Substitutions in a nanobody against a carrier domain-containing protein

The target is a carrier domain-containing protein from Actinomycetes.

Target sequence: MNATLDELCSILMELGARQDELTPGSRLRSGLGLDSTETAQLELEIEERLHTQVDLWDRHDYSLAELAELVDGEAETEDRDEHRATGGGTR

Starting nanobody, numbered sequentially along the chain: DVQLVESGGGLVQPGGSLRLSCAASGFTGRIDFMGWFRQAPGKEREFIGGIDVGDGRTYYAVSVKGRFTISRDNSKNTLYLQMNSLRPEDTAVYYCAAFVPSSYTGSPWTTYWGQGTLVTVSS

This is the structural model for those sequences.
Amino acid sequence: MNATLDELCSILMELGARQDELTPGSRLRSGLGLDSTETAQLELEIEERLHTQVDLWDRHDYSLAELAELVDGEAETEDRDEHRATGGGTR
Amino acid sequence: DVQLVESGGGLVQPGGSLRLSCAASGFTGRIDFMGWFRQAPGKEREFIGGIDVGDGRTYYAVSVKGRFTISRDNSKNTLYLQMNSLRPEDTAVYYCAAFVPSSYTGSPWTTYWGQGTLVTVSS
Repeated sequence: MNATLDELCSILMELGARQDELTPGSRLRSGLGLDSTETAQLELEIEERLHTQVDLWDRHDYSLAELAELVDGEAETEDRDEHRATGGGTR
Repeated sequence: DVQLVESGGGLVQPGGSLRLSCAASGFTGRIDFMGWFRQAPGKEREFIGGIDVGDGRTYYAVSVKGRFTISRDNSKNTLYLQMNSLRPEDTAVYYCAAFVPSSYTGSPWTTYWGQGTLVTVSS
């Protein structure tokens, strides 16, 4: 189990999932039953803790393993784009 | 029938402000969560924030926190997005979405989307 998967499990347990429900094959919607608010919270915690933006709102019901791979793949892409200025002047 | 209609998009200069509205109508079930999303050309759709209809808590993506404010008119099922300090990178089609609890197996909620409203921030 990789570090990304461990962190996703931690986030999900904070949202109320039981540890025994959390396997690499567990599906967010059909298996864990995440509702729309919990989906928003999960996406925002991934951004905050794992520094990655992912889209959890499409029709695909991700397993935890799939989500971890999505997060890892997006993290590599964001690292390659880090040379761009991320903040414009806000006033 | 169920409808979400966004309005308020347009052309604005950098540093400007816009207020988007999303009027929800025809819903027979309770809406649990409403959200704003955006999609710039050639990019994936981005969740920018939303509101839990039950308790009124708002949530924001890091990219818009402090500049955008989400609110809802409890009496009209209308969601608002106040966008301040706009920048060229905020240029996108903005979509409103409503999330309704589902008793159908396989998904705990059903998503309804608006048609989108274009916001252009000229550099």

All structures and binding effects here are computed predictions, untested by experiment.

Q: What happens on changing the nanobody's phenylalanine 33 to histidine in CDR1 and phenylalanine 99 to methionine in CDR3?

A: Predicted affinity is far lower than for the starting design, which remains the baseline. Phe33 rests on target Ser36, Thr37 and Ala40, and Phe99 on target Ser36 and Trp57. The variant cannot be placed reliably, perhaps because this surface needs one or both nonpolar rings.

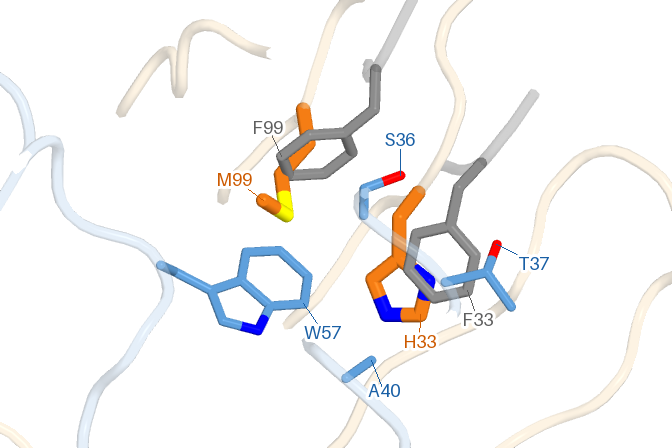
Phenylalanine 33 to histidine and phenylalanine 99 to methionine, with old side chains gray, new ones orange and target Ser36, Thr37, Ala40 and Trp57 blue. These views use one predicted model apiece and draw its polar contacts as dashes; some don't hold up in repeat predictions, and the text doesn't count them.

Q: What about proline 108 to tyrosine and threonine 111 to alanine, both in CDR3?

A: Predicted affinity is far higher, and both substitutions enter the baseline. Pro108 lies against target Arg29, Gly33, Leu34 and Asp35, whereas Tyr108 meets Arg29 and Ser30. Binder position 111 has no lasting contact either way. The nanobody shifts, parting its Tyr59 from target Leu44 and its Val62 from target Glu47, at the cost of a backbone hydrogen bond. These contacts do not readily explain the gain.

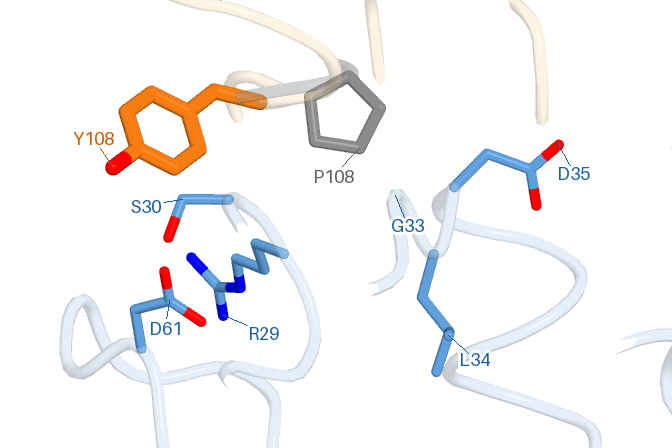
Proline 108 to tyrosine, near target Arg29, Ser30 and Gly33 through Asp35.

Q: How does a design with phenylalanine 33 to arginine and tyrosine 108 to phenylalanine fare?

A: Its predicted affinity is much lower, with no dependable bound structure. In this baseline, Phe33 touches target Trp57 as well as Ser36, Thr37 and Ala40. A flexible, charged arginine probably suits that uncharged patch poorly, though the hydroxyl lost from binder position 108 may also matter.

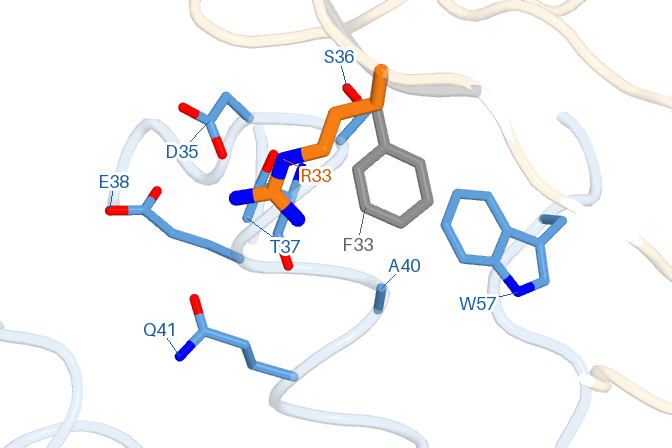
Phenylalanine 33 to arginine, overlaid on the earlier pose, with target Ser36, Thr37, Ala40 and Trp57.

Q: And phenylalanine 33 to histidine with tyrosine 108 to arginine?

A: This gives far lower predicted affinity. Histidine brings polarity to Phe33's place on the target helix, while arginine puts a positive charge where Tyr108 meets target Arg29. Either could be unfavorable, but the new contacts are too uncertain to tell.

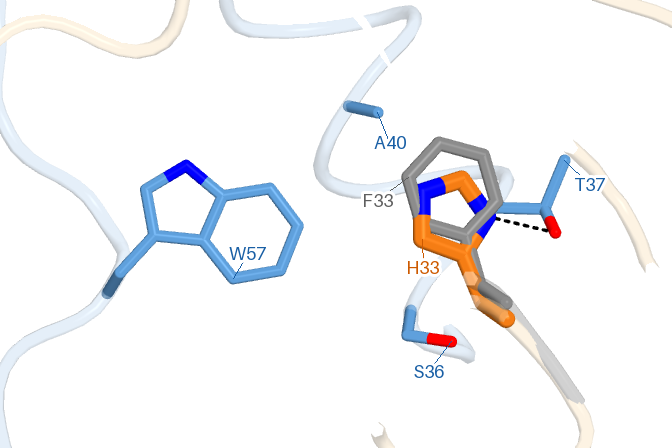
Phenylalanine 33 to histidine, beside target Ser36, Thr37, Ala40 and Trp57.

Q: What follows from phenylalanine 33 to leucine and, in CDR3, tryptophan 109 to aspartate?

A: Predicted affinity is much lower. Of Phe33's target partners, Leu33 keeps only Ser36. Trp109 spreads across target Arg29, Asp35, Ser36, Thr39 and Trp57, but Asp109 just touches and hydrogen bonds to Ser36. Binder Phe47 also leaves target Trp57. The new bond apparently cannot replace so much aromatic surface.

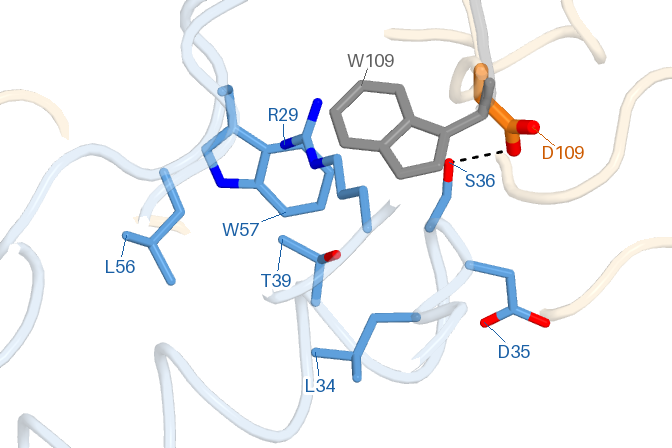
Tryptophan 109 to aspartate, among target Arg29, Asp35, Ser36, Thr39 and Trp57.

Q: What about glycine 29 to serine in the binder's CDR1, with tyrosine 108 to valine?

A: Predicted affinity is higher, and this design becomes the baseline. Val108 trades the tyrosine's contacts with target Arg29 and Ser30 for the target loop at Gly33, Leu34 and Asp35, while binder Trp109 loses target Thr39. A compact, branched side chain may fit that loop well. Binder position 29 makes no steady contact before or after, but could contribute through the shape of CDR1.

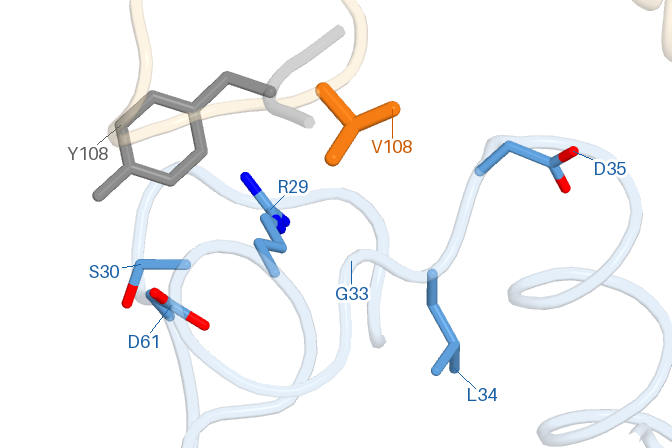
Tyrosine 108 to valine, near target Arg29, Ser30 and Gly33 through Asp35.

Q: What do valine 108 to lysine and tryptophan 109 to serine do?

A: They leave predicted affinity far lower. Lys108 moves from the target's Gly33 loop to its Arg59, hydrogen bonding to the backbone. Ser109 offers only a hydrogen bond to target Ser36. The nanobody shifts and its Phe33 reaches target Trp57, but these gains seem too small to offset the lost valine and tryptophan packing.

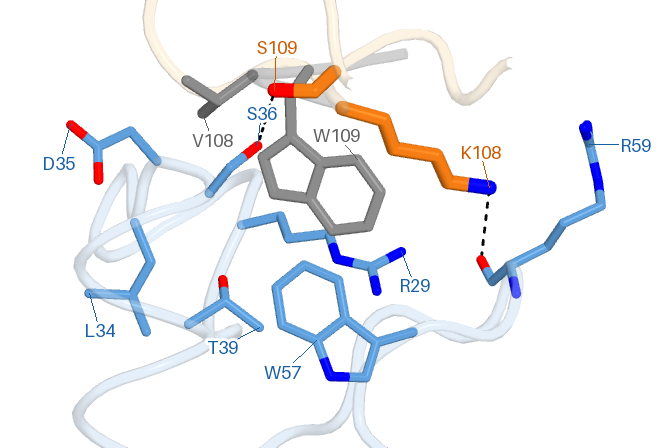
Valine 108 to lysine and tryptophan 109 to serine, with target Asp35, Ser36, Trp57 and Arg59.

Q: How about phenylalanine 33 to serine with aspartate 52 to serine in CDR2?

A: The design has much lower predicted affinity. Ser33 hydrogen bonds to target Ser36 but no longer covers the helix. Asp52 hydrogen bonds to target Thr37, which Ser52 merely grazes. Binder Val108 also loses its loop contacts, suggesting that shrinking these side chains loosens the wider interface.

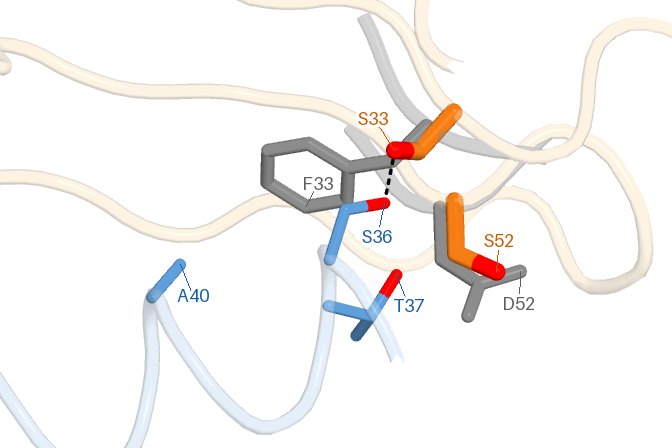
Phenylalanine 33 to serine and aspartate 52 to serine, facing target Ser36, Thr37 and Ala40.

Q: What if CDR3 takes phenylalanine 99 to tryptophan and serine 107 to tryptophan?

A: Predicted affinity is far lower, and no trustworthy complex emerges. Phe99 sits against target Ser36 and Trp57, while Ser107 only brushes target Arg29. A bulky indole at either position may crowd the interface or reshape CDR3.

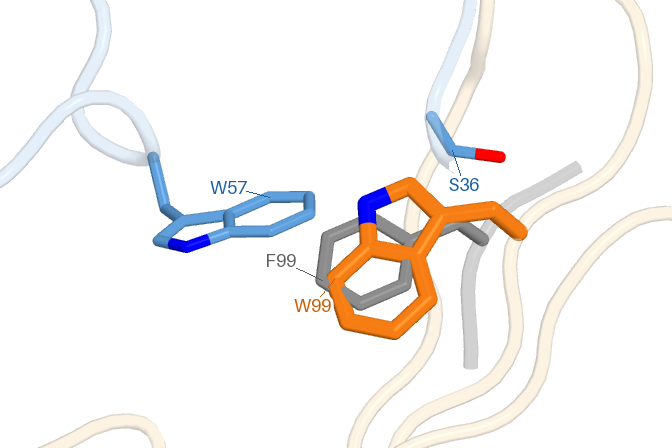
Phenylalanine 99 to tryptophan, beside target Ser36 and Trp57.

Q: And aspartate 52 to serine paired with phenylalanine 99 to tryptophan?

A: Again predicted affinity is far lower, with the nanobody's placement unresolved. The design removes the carboxylate that bonds to target Thr37 and enlarges the ring beside target Ser36 and Trp57. The recurrence of Trp99 hints at limited room there, without isolating the cause.

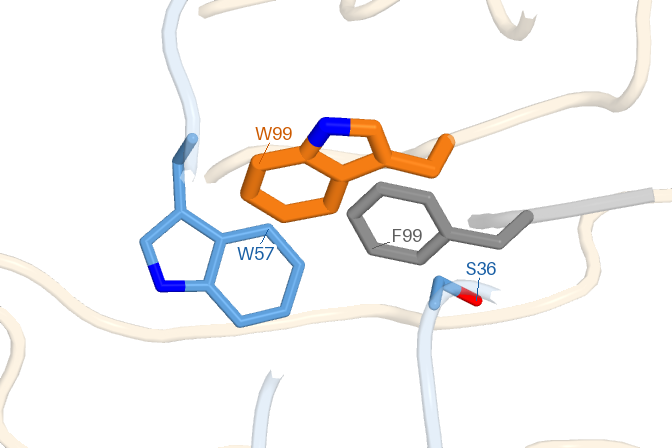
Phenylalanine 99 to tryptophan, with target Ser36 and Trp57.

Q: What comes of aspartate 32 to serine and phenylalanine 33 to asparagine, neighbors in CDR1?

A: Much lower predicted affinity results, and the new contacts cannot be assigned. Asp32 only skims target Ser36, whereas Phe33 covers Ser36, Thr37 and Ala40. Exchanging that ring for a small polar amide therefore seems the likelier cause.

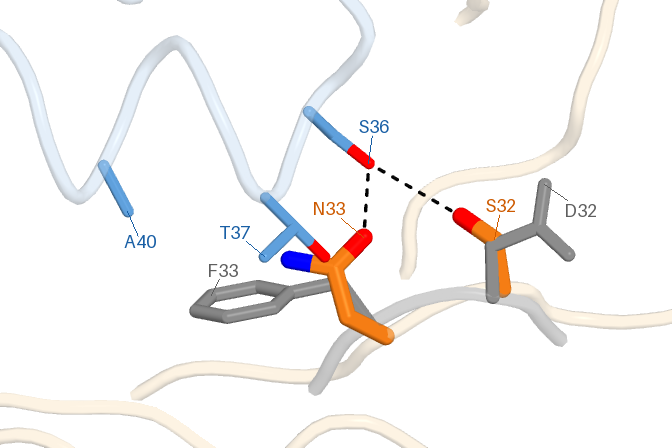
Aspartate 32 to serine and phenylalanine 33 to asparagine, near target Ser36, Thr37 and Ala40.

Q: How do phenylalanine 99 to tyrosine and valine 108 to tryptophan compare with the baseline?

A: Predicted affinity is far lower, without a reliable bound arrangement. Tyrosine adds a hydroxyl to the ring facing target Ser36 and Trp57, and tryptophan adds bulk where valine meets the target's Gly33 loop. A buried hydroxyl or crowding could be responsible.

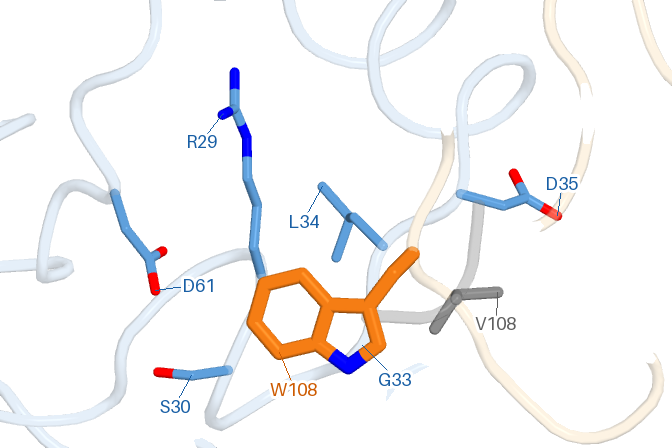
Valine 108 to tryptophan, near target Arg29, Ser30 and Gly33 through Asp35.

Q: What about phenylalanine 33 to tyrosine with tyrosine 59 to arginine in CDR2?

A: This pair has far lower predicted affinity, and its binding geometry is uncertain. Both original rings lie on the same target helix, Phe33 at Ser36, Thr37 and Ala40, and Tyr59 at Thr37 and Gln41. An added hydroxyl or a flexible positive side chain may disrupt that shared cover.

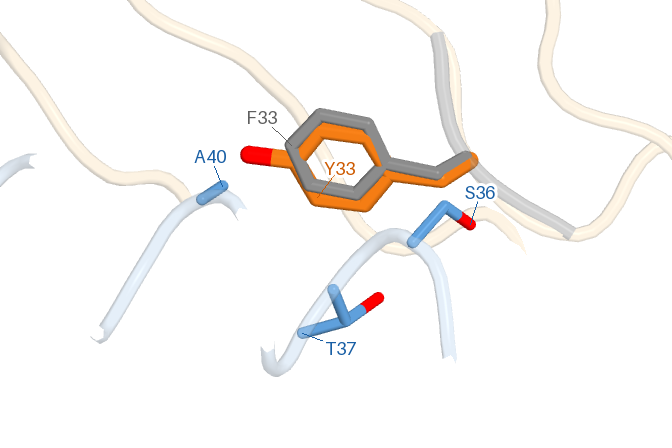
Phenylalanine 33 to tyrosine, overlaid on the earlier pose, with target Ser36, Thr37 and Ala40.

Q: What is the effect of aspartate 52 to asparagine and tyrosine 59 to isoleucine?

A: Predicted affinity is lower. Asn52 preserves the hydrogen bond to target Thr37 but not the packing. Ile59 touches target Ala40 and Leu44 instead of Thr37 and Gln41, and binder Val108 loses target Leu34. Close packing around Thr37 may matter in addition to the hydrogen bond.

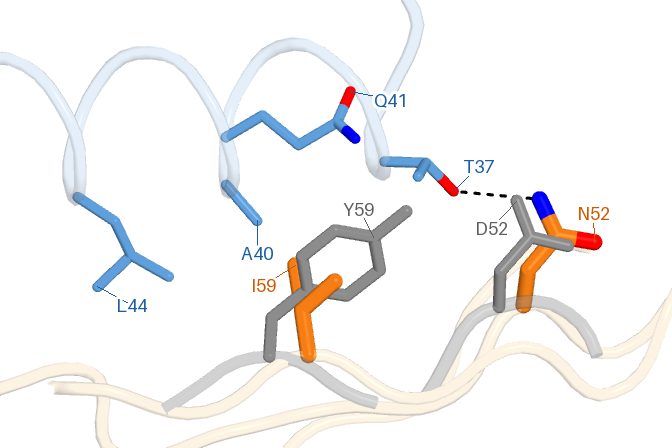
Aspartate 52 to asparagine and tyrosine 59 to isoleucine, along target Thr37, Ala40, Gln41 and Leu44.

Q: And aspartate 52 to serine with proline 101 to serine in CDR3?

A: The design comes out lower in predicted affinity. The shorter Ser52 hardly reaches target Thr37 and loses the hydrogen bond, a plausible cause. Neither residue at binder position 101 contacts the target consistently, although removing proline could make CDR3 more flexible.

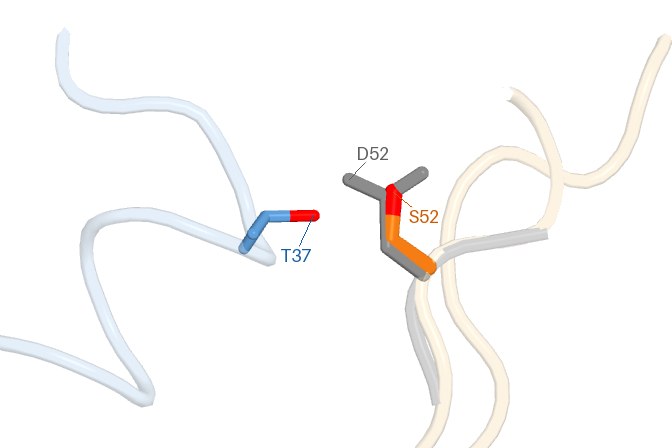
Aspartate 52 to serine, opposite target Thr37.

Q: What happens with serine 102 to aspartate and valine 108 to tyrosine, both in CDR3?

A: Predicted affinity is lower than the baseline's. Tyr108 leaves the target's Gly33 loop for Arg29 and Ser30, and binder Trp109 regains target Thr39. Binder position 102 has no stable contact in either form. This mirrors the earlier exchange and suggests that valine suits position 108 better, though each comparison includes another substitution.

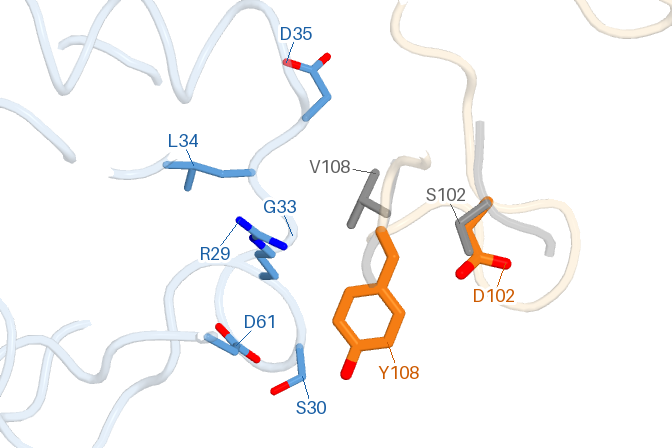
Serine 102 to aspartate and valine 108 to tyrosine, with target Arg29, Ser30 and Gly33 through Asp35.

Q: How does phenylalanine 33 to tyrosine fare alongside aspartate 52 to serine?

A: Predicted affinity is much lower, and no convincing placement is found. Both original residues meet target Thr37. Since Ser52 accompanies a milder loss when paired with Ser101, the hydroxyl on Tyr33 probably adds a penalty here.

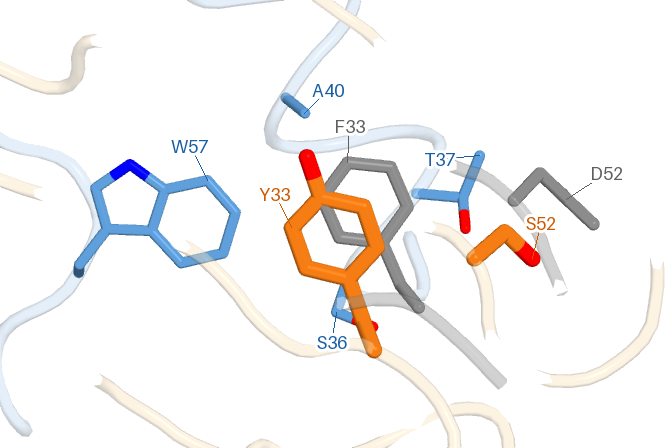
Phenylalanine 33 to tyrosine and aspartate 52 to serine, near target Ser36, Thr37, Ala40 and Trp57.

Q: What about phenylalanine 33 to tyrosine with tyrosine 59 to phenylalanine?

A: Predicted affinity is far lower. Yet Tyr33 keeps target Ser36, Thr37 and Ala40, and Phe59 keeps target Thr37 and Gln41 while adding Leu44. Binder Glu46 is even relieved of the like charge of target Glu47. The contacts do not account for this result.

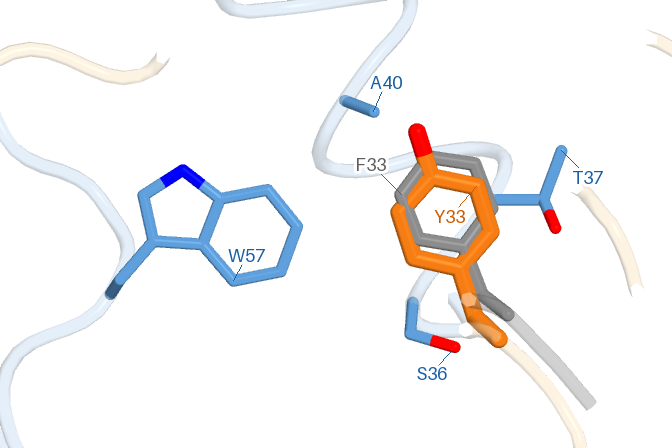
Phenylalanine 33 to tyrosine, against target Ser36, Thr37, Ala40 and Trp57.

Q: Which design is best overall?

A: It is the baseline carrying glycine 29 to serine, proline 108 to valine and threonine 111 to alanine. Its predicted affinity is far higher than the starting nanobody's, and its interface is modeled with moderate confidence.

Final sequence: DVQLVESGGGLVQPGGSLRLSCAASGFTSRIDFMGWFRQAPGKEREFIGGIDVGDGRTYYAVSVKGRFTISRDNSKNTLYLQMNSLRPEDTAVYYCAAFVPSSYTGSVWTAYWGQGTLVTVSS

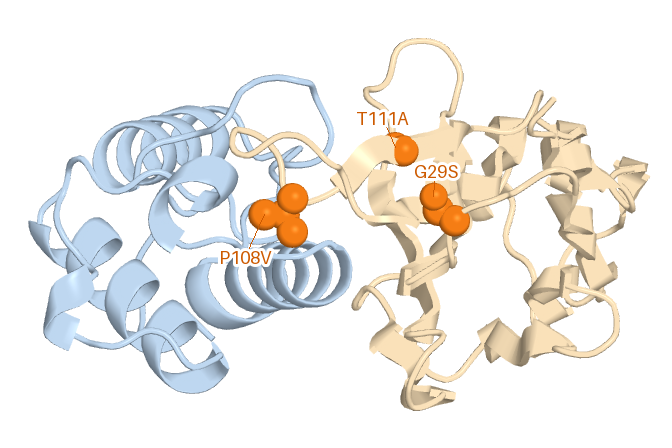
The final complex, with the target pale blue, the binder pale orange and side chains that differ from the start as orange spheres.

Q: What does this target want from a binder?

A: The predictions favor aromatic cover over the target helix from Ser36 to Leu44 and over target Trp57. Binder Phe33, Tyr59, Phe99 and Trp109 supply it, helped by framework Phe37 and Phe47, which are never varied. They also favor binder Asp52, which both touches and hydrogen bonds to target Thr37, and a compact valine at binder position 108 against the target loop from Gly33 to Asp35. Binder Ser29 and Ala111 are retained without steady contacts, so their contribution is unknown.

The predictions disfavor trading the central rings for small polar or charged side chains, even when a hydrogen bond appears. Every design replacing binder Phe33, Phe99 or Trp109 has far lower predicted affinity, including those with another aromatic ring at 33 or 99. Because all substitutions come in pairs, preferences at single positions remain inferences, but the pattern favors keeping these rings and Asp52 while adjusting CDR3 at position 108.